# Swaps in a minibinder against Replication factor A protein 3

The target is Replication factor A protein 3 from Zoopagomycota.

Target sequence: MEKPTPRVNSGMLPQYTNTSVRLVGKVLQVQGTKAILEASDHGKVNIDLMPENNFGTQYVEVIGLVQDGRSIQEYSSCNLGDNFDLGNYNKLVELSQKYQGLFQ

Starting binder: SEEEEFETFLKYIDKLIKLLKKLKKKMEKGKASKKEFRKLIKSIRKYLRKVEEAEEELEDEDEDNLSKKNAKIILKDLSQMIDYYEEKFSEDD

Predicted starting complex, target first:
Amino acid sequence: MEKPTPRVNSGMLPQYTNTSVRLVGKVLQVQGTKAILEASDHGKVNIDLMPENNFGTQYVEVIGLVQDGRSIQEYSSCNLGDNFDLGNYNKLVELSQKYQGLFQ
Amino acid sequence: SEEEEFETFLKYIDKLIKLLKKLKKKMEKGKASKKEFRKLIKSIRKYLRKVEEAEEELEDEDEDNLSKKNAKIILKDLSQMIDYYEEKFSEDD
């Protein structure tokens, strides 16, 4: 049985360095093998993209390894569409902090 | 309002999380009997069903409102967590 991957926003990334996380954001820029997302707390997060990257909508979910507390090396992603409420999702992220310690 | 309904859903989630924290603490202390564990898990799953019912009362809105979609994500996470603790307890036997 797999444990759920922690849900994070940009402010939480330093706490998860060298840990796999789940982050939802608005794609602001894609340039070569890199992207910049606006996370649910409106902070910017750098993503090192996988060669198979398939961003096709304005909002995406990324699962990947947090590097140096500011970037994520993508393992996988999925498209969430063009109508996603980041503010409401941030309430979800904040709530998830209450239960993410249950995996330890 | 939908924001108010989502806050009610979150209050139910807080209660469920408190039960899960209690379960974790008992497992870490090694003091949960099989009978006590089964009773607690049964209560947790019964309360999870109440949270699922609260989620169903959240309104599906137009494409610009995703509160119900987020509530479903929370439910999926908590269900996986409950399954994880059940499996972990069984391995200690």

Every structure here is a prediction, and every binding outcome is inferred from those structures without any measurement.

## Along the binder's helix 3

The first mutant swaps Leu66 to Pro in helix 3, where the leucine lies against the target's Asn83, Phe84 and Asp85. Predicted affinity is higher, and this becomes the best design so far. Proline touches the same loop, and binder Lys69 gains a hydrogen bond to the Asn83 backbone. The rigid ring may steady this end of the helix.

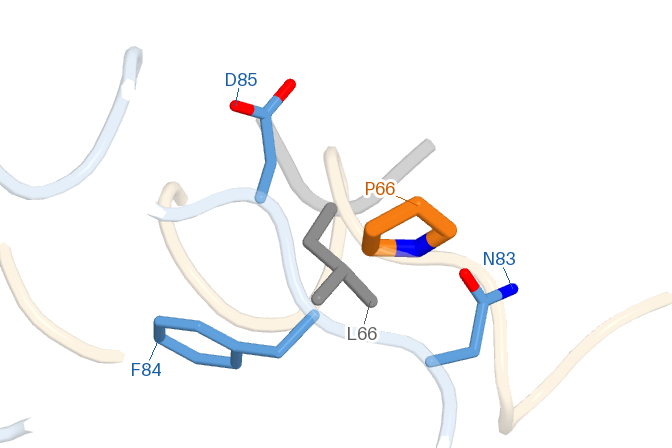
Leu66 to Pro beside target Asn83, Phe84 and Asp85, with the old side chain gray, the new one orange and target residues blue. The close-ups each come from a single predicted structure, whose polar contacts are dashed; a bond that most other predictions lack is treated as absent in the text.

Next come Ile73 to Asn and Met81 to Ala. Ile73 rests on the target's Phe84, Tyr89 and Leu92, and Met81 on its Tyr99, Leu102 and Phe103. The mutant is a poorer predicted binder. The pose shifts, Asn73 only grazes target Arg7, and Ala81 keeps just Phe103. Both swaps remove hydrophobic packing, so either could be responsible.

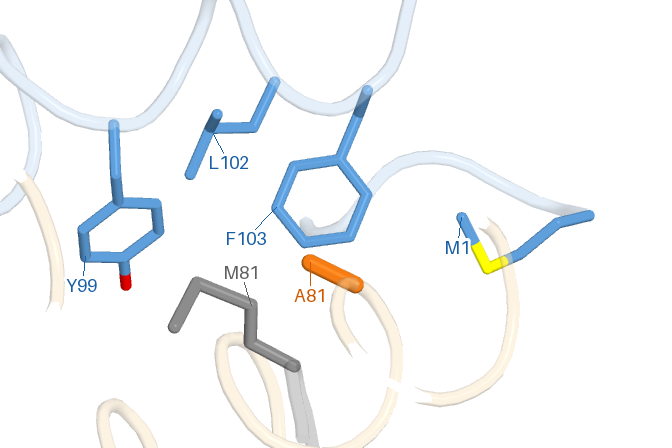
Met81 to Ala, with target Met1, Tyr99, Leu102 and Phe103.

Binder Asp77, which forms a salt bridge with target Arg7 and a hydrogen bond with target Tyr99, is swapped to Arg. Predicted affinity is far lower, and no reliable pose emerges. A long, positive side chain facing Arg7 probably turns attraction into repulsion.

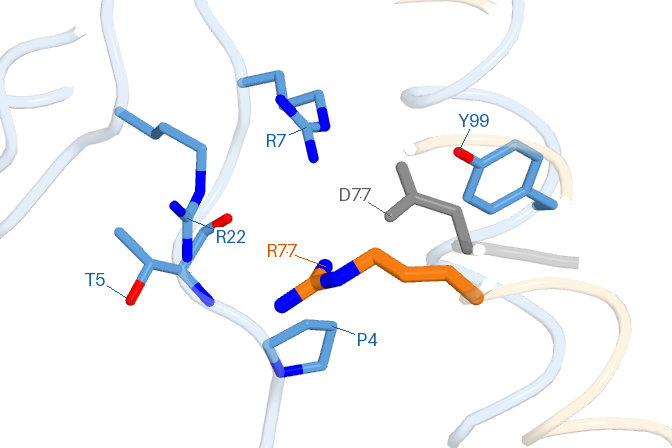
Asp77 to Arg, laid onto the earlier design's pose, with target Pro4, Arg7 and Tyr99.

Another mutant combines Asp77 to Gln, at the Arg7 salt bridge, with Leu78 to Glu, where the leucine touches target Tyr99. It is a much poorer predicted binder. Gln77 hydrogen-bonds to Arg7 but has no charge to pair with it, and Glu78 merely brushes target Phe103. The lost salt bridge and the new charge near aromatic rings may both contribute.

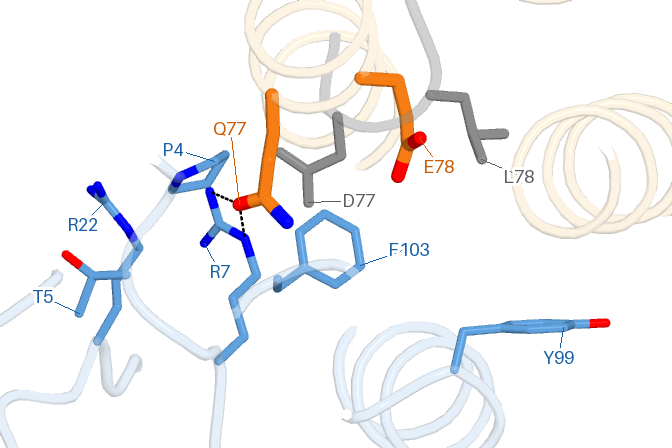
Asp77 to Gln and Leu78 to Glu, with target Arg7, Tyr99 and Phe103.

## The face from target Asn83 to Tyr99

Ile17 to Val, in helix 1, is paired with Ile73 to Thr. Ile17 contacts the target's Leu95 and Tyr99, while Ile73 covers its Phe84, Tyr89 and Leu92. Predicted affinity is much lower than for the best design so far, still the Pro66 mutant. The complex cannot be placed with confidence, perhaps because both helices lose nonpolar bulk at once.

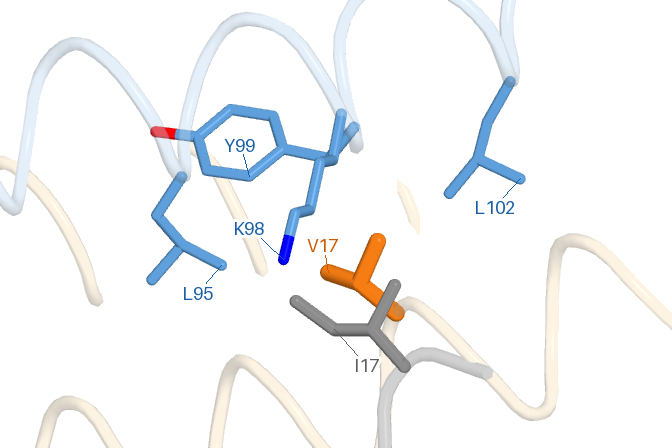
Ile17 to Val, with target Leu95, Lys98, Tyr99 and Leu102.

Glu7 to Leu replaces a helix 1 residue that lies along target Lys91 and forms a salt bridge with it. Predicted affinity is essentially unchanged, and the swap is not kept. Leucine still touches Lys91, suggesting that packing against the lysine is enough here.

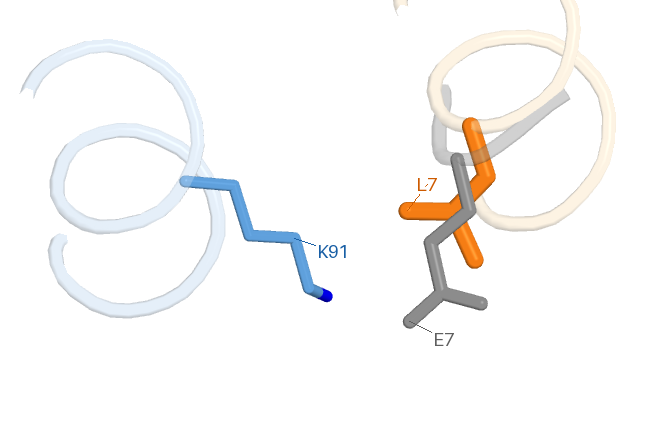
Glu7 to Leu beside target Lys91.

Phe6 to Tyr and Asn70 to Trp come together. Both old residues touch target Asn88, and Asn70 also meets Tyr89 and hydrogen-bonds to the Asp85 backbone. The result is a poorer predicted binder. Tyr6 stays on Asn88 and Trp70 adds target Phe84 and Leu92, but the Asp85 bond disappears, as do binder Lys69's bonds to the backbone of target Leu80 and Asn83. Those polar losses may outweigh the added packing.

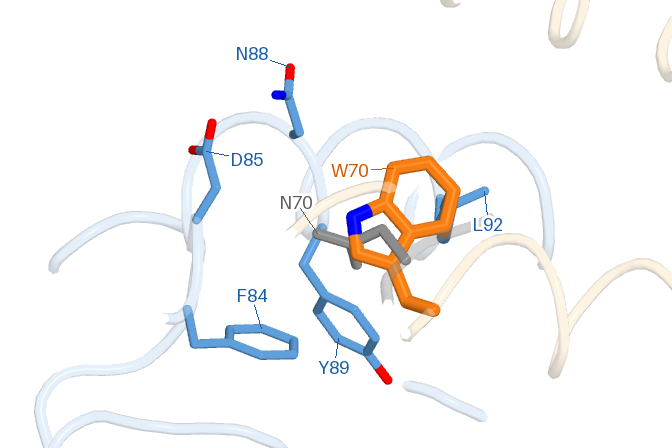
Asn70 to Trp, with target Phe84, Asp85, Asn88, Tyr89 and Leu92.

Binder Ile74 sits against target Leu92, and the next mutant swaps it to Thr. Predicted affinity is far lower, with no dependable pose. Threonine is smaller and brings a hydroxyl, which probably suits this nonpolar spot badly.

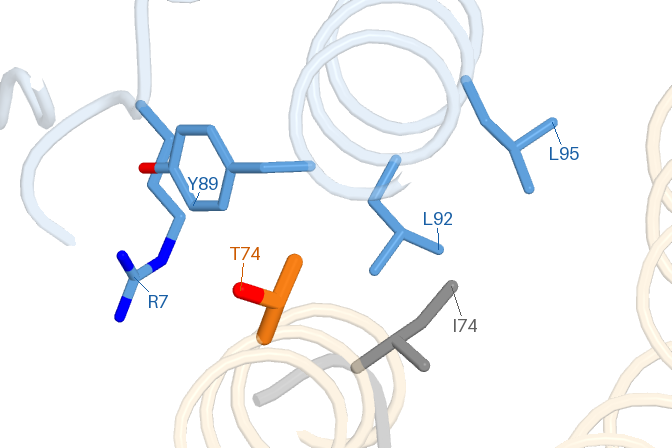
Ile74 to Thr, with target Arg7, Tyr89, Leu92 and Leu95.

Pro66 to Asn is combined with Asn70 to Trp. The proline rests on the target's Asn83 to Asp85 loop, and Asn70 bonds to that loop's backbone. This mutant has lower predicted affinity. Asn66 hardly reaches the target, while Trp70 packs broadly and hydrogen-bonds to target Asn88 in place of Asp85. A looser hold on the loop is plausible, though neither swap is isolated.

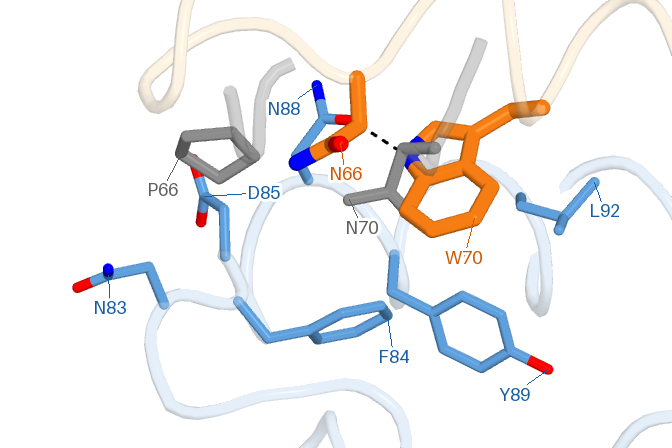
Pro66 to Asn and Asn70 to Trp, with target Asn83, Phe84, Asp85 and Asn88.

Phe6 to Tyr now accompanies Asp64 to Ser. Phe6 touches target Asn88, and the backbone of Asp64, in a binder loop, hydrogen-bonds to target Asn83. The pair makes a poorer predicted binder. Tyr6 gains hydrogen bonds to Asn88, but Ser64 is left barely in contact with Asn83. The new bonds apparently do not compensate, and the two swaps' effects cannot be separated.

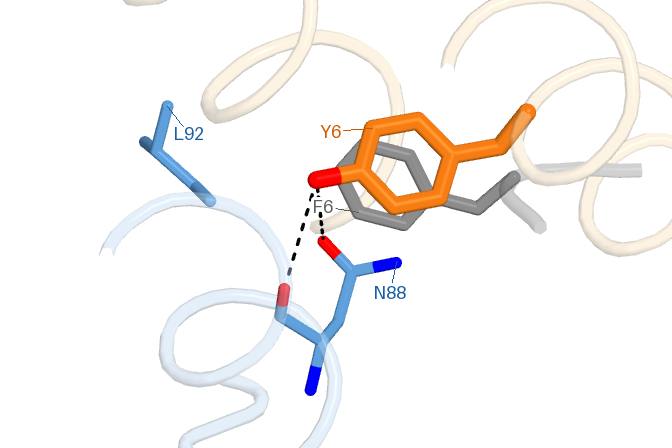
Phe6 to Tyr, with target Asn88 and Leu92.

Ile73 to Val trims a single carbon from the residue covering target Phe84, Tyr89 and Leu92. Predicted affinity is much lower. Valine touches only target Arg7, and binder Asn70 loses its bond to the Asp85 backbone. Isoleucine's shape seems to matter, since the Asn and Thr mutants also fare worse, although the contacts do not explain why Val costs more than the mutant carrying Asn.

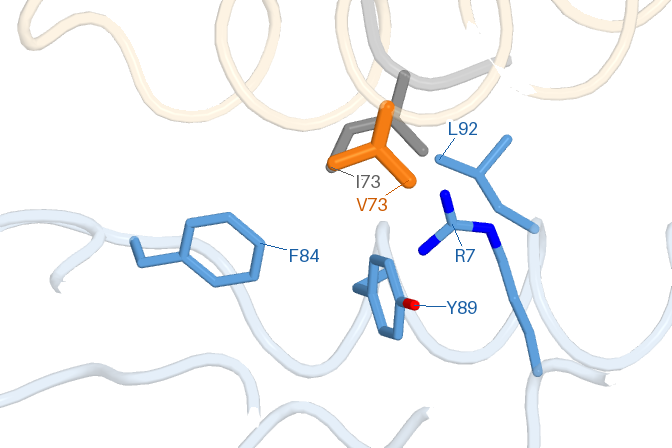
Ile73 to Val, with target Arg7, Phe84, Tyr89 and Leu92.

## Around target Leu95 and Phe103

Helix 1 takes Glu3 to Asn and Ile17 to Leu. Glu3 only skims the target's Asn88 and Lys91, while Ile17 lies on its Leu95 and Tyr99. The mutant is a far better predicted binder, and both swaps enter the best design so far. Asn3 hydrogen-bonds to Asn88, Leu17 extends its reach to target Leu102 and Phe103, and binder Asp14 gains hydrogen bonds to Tyr99. Leucine's branching may fit this hydrophobic patch better, but the gain belongs to the pair.

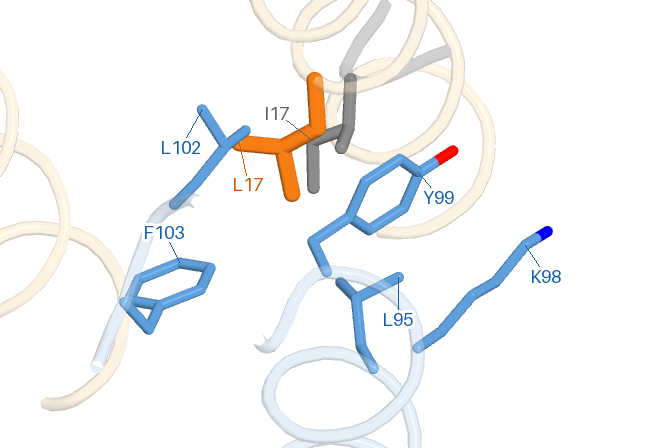
Ile17 to Leu, with target Leu95, Tyr99, Leu102 and Phe103.

On this new background, Ile74 to Phe enlarges the residue facing target Leu92. Predicted affinity stays about level, so isoleucine remains. The ring also reaches target Leu95 and Phe103, while binder Ile73 loses Leu92. Taken with the Thr mutant, this suggests the site needs a hydrophobic side chain but does not reward extra size.

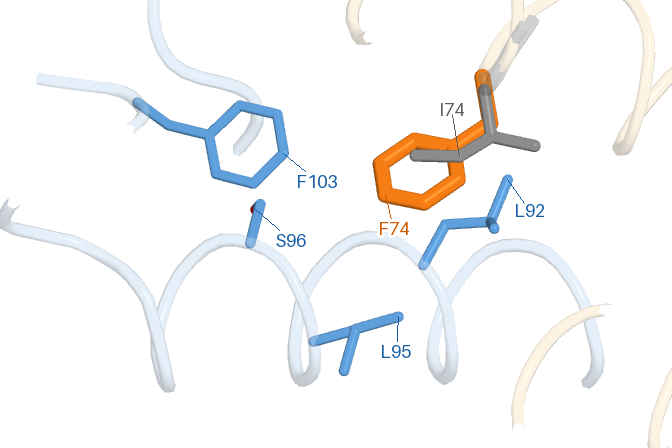
Ile74 to Phe, with target Leu92, Leu95 and Phe103.

Asp77 to Glu lengthens the acid that now lies against target Pro4 and pairs with Arg7. The mutant is a much poorer predicted binder. The salt bridge survives, but Glu77 trades Pro4 for target Phe103. Binder Ile73 loses Arg7, and binder Gln80 loses its bond to the backbone of target Glu2. Charge alone seems insufficient, as the extra length probably disturbs the fit against the target's N-terminal segment.

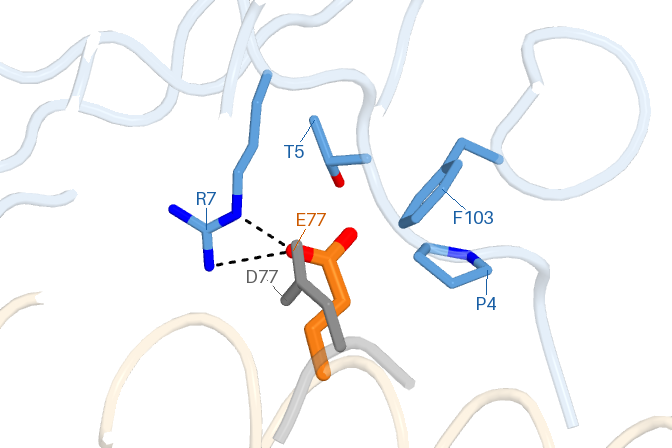
Asp77 to Glu, with target Pro4, Thr5, Arg7 and Phe103.

Ile13 to Val shortens a helix 1 residue that touches target Leu95. Predicted affinity is higher, making this the best design so far. Valine keeps Leu95, and binder Met81 picks up target Pro4, though some contacts elsewhere vanish. These changes offer no clear explanation for the gain.

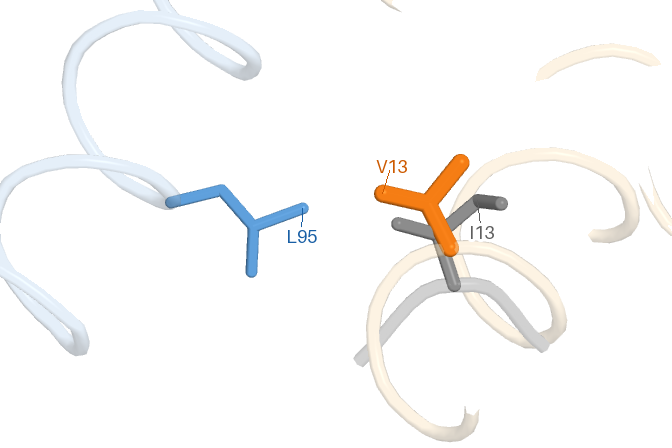
Ile13 to Val beside target Leu95.

## Near target Asn88 and Arg7

Asn70 to Met replaces a residue that bonds to the target's Asp85 backbone amid Phe84, Asn88, Tyr89 and Leu92. Against the Val13 design, predicted affinity is lower. Methionine touches all these residues but cannot donate the hydrogen bond, and binder Lys69 loses its bonds to target Leu80 and Asn83. Both Trp70 mutants also lack the Asp85 bond, which suggests it is worth more than added bulk.

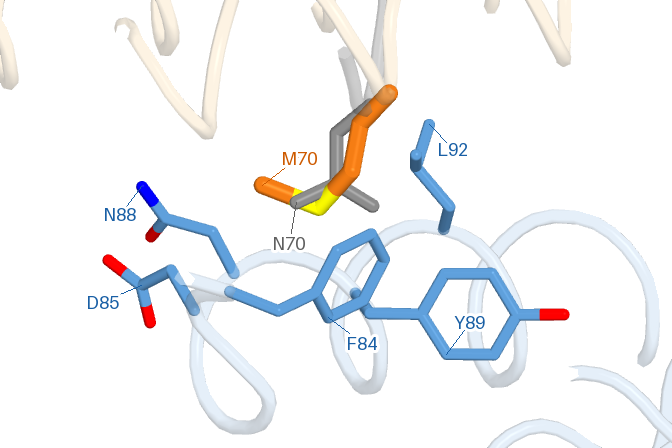
Asn70 to Met, with target Phe84, Asp85, Asn88, Tyr89 and Leu92.

Lys25 to Asp is tried with Asp77 to Glu. Lys25 has no persistent target contact, whereas Asp77 meets target Pro4 and Arg7. Predicted affinity is far lower. Asp25 also stays clear of the target. Glu77 keeps the salt bridge, but binder Gln80 loses its bonds to the backbone of target Glu2 and Lys3. Given its earlier result alone, Glu77 is the likelier cause.

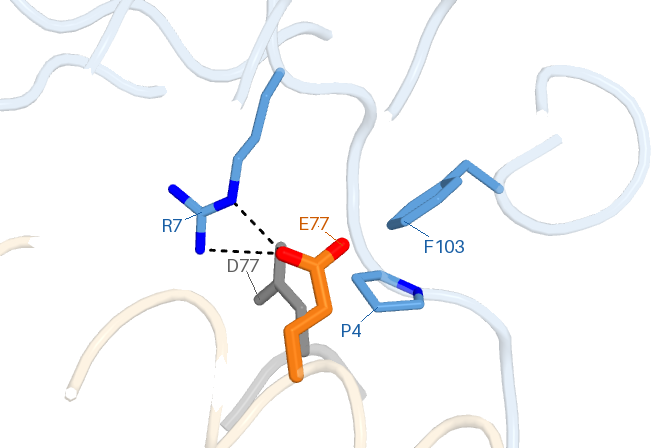
Asp77 to Glu, with target Pro4, Arg7 and Phe103.

Phe6 to Leu removes the binder's aromatic ring from target Asn88 and Leu92. This is a poorer predicted binder. Leucine scarcely reaches Asn88, and neighbouring Glu7 loses its salt bridge to target Lys91. The smaller side chain probably cannot span the gap that phenylalanine fills.

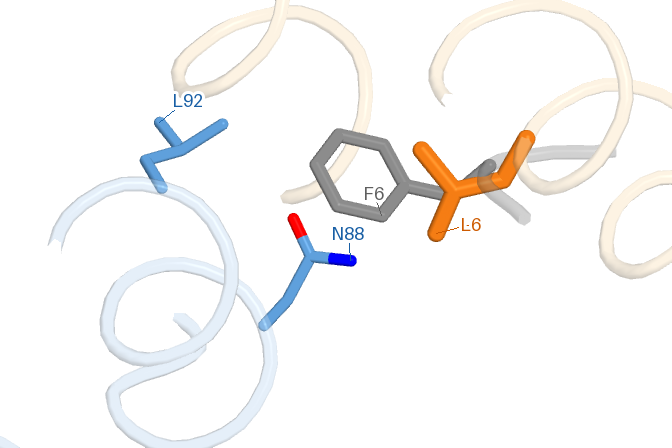
Phe6 to Leu, with target Asn88 and Leu92.

## The whole interface

The overall best design carries Glu3 to Asn, Ile13 to Val, Ile17 to Leu and Leu66 to Pro. It is a far better predicted binder than the start, with a confidently modelled interface.

Final binder: SENEEFETFLKYVDKLLKLLKKLKKKMEKGKASKKEFRKLIKSIRKYLRKVEEAEEELEDEDEDNPSKKNAKIILKDLSQMIDYYEEKFSEDD

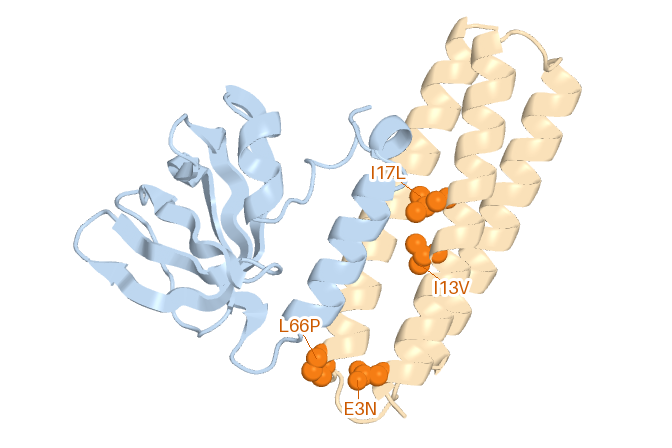
The final complex, with the target pale blue, the binder pale orange and side chains that differ from the start as orange spheres.

The predictions favor well-fitted hydrophobic side chains on helix 1: Phe6 against target Asn88 and Leu92, Val13 against Leu95, and Leu17 across Leu95, Tyr99, Leu102 and Phe103. Leu17 is supported only together with Asn3, whose bond to target Asn88 is not among the final design's steady contacts. Position 7 accepts Glu or Leu.

On helix 3, they favor Pro66 against the target's Asn83 to Asp85 loop, with Lys69 and Asn70 hydrogen-bonding to target backbone. Position 73 prefers Ile over Phe84 and Tyr89, position 74 takes Ile or Phe against Leu92, and position 77 wants the short, negative Asp facing Arg7.

The predictions argue against smaller or polar residues at 73 and 74, against lengthening Asp77 or changing its charge, and against trading Asn70's hydrogen bond for bulk. Touching more of this target does not by itself raise predicted affinity.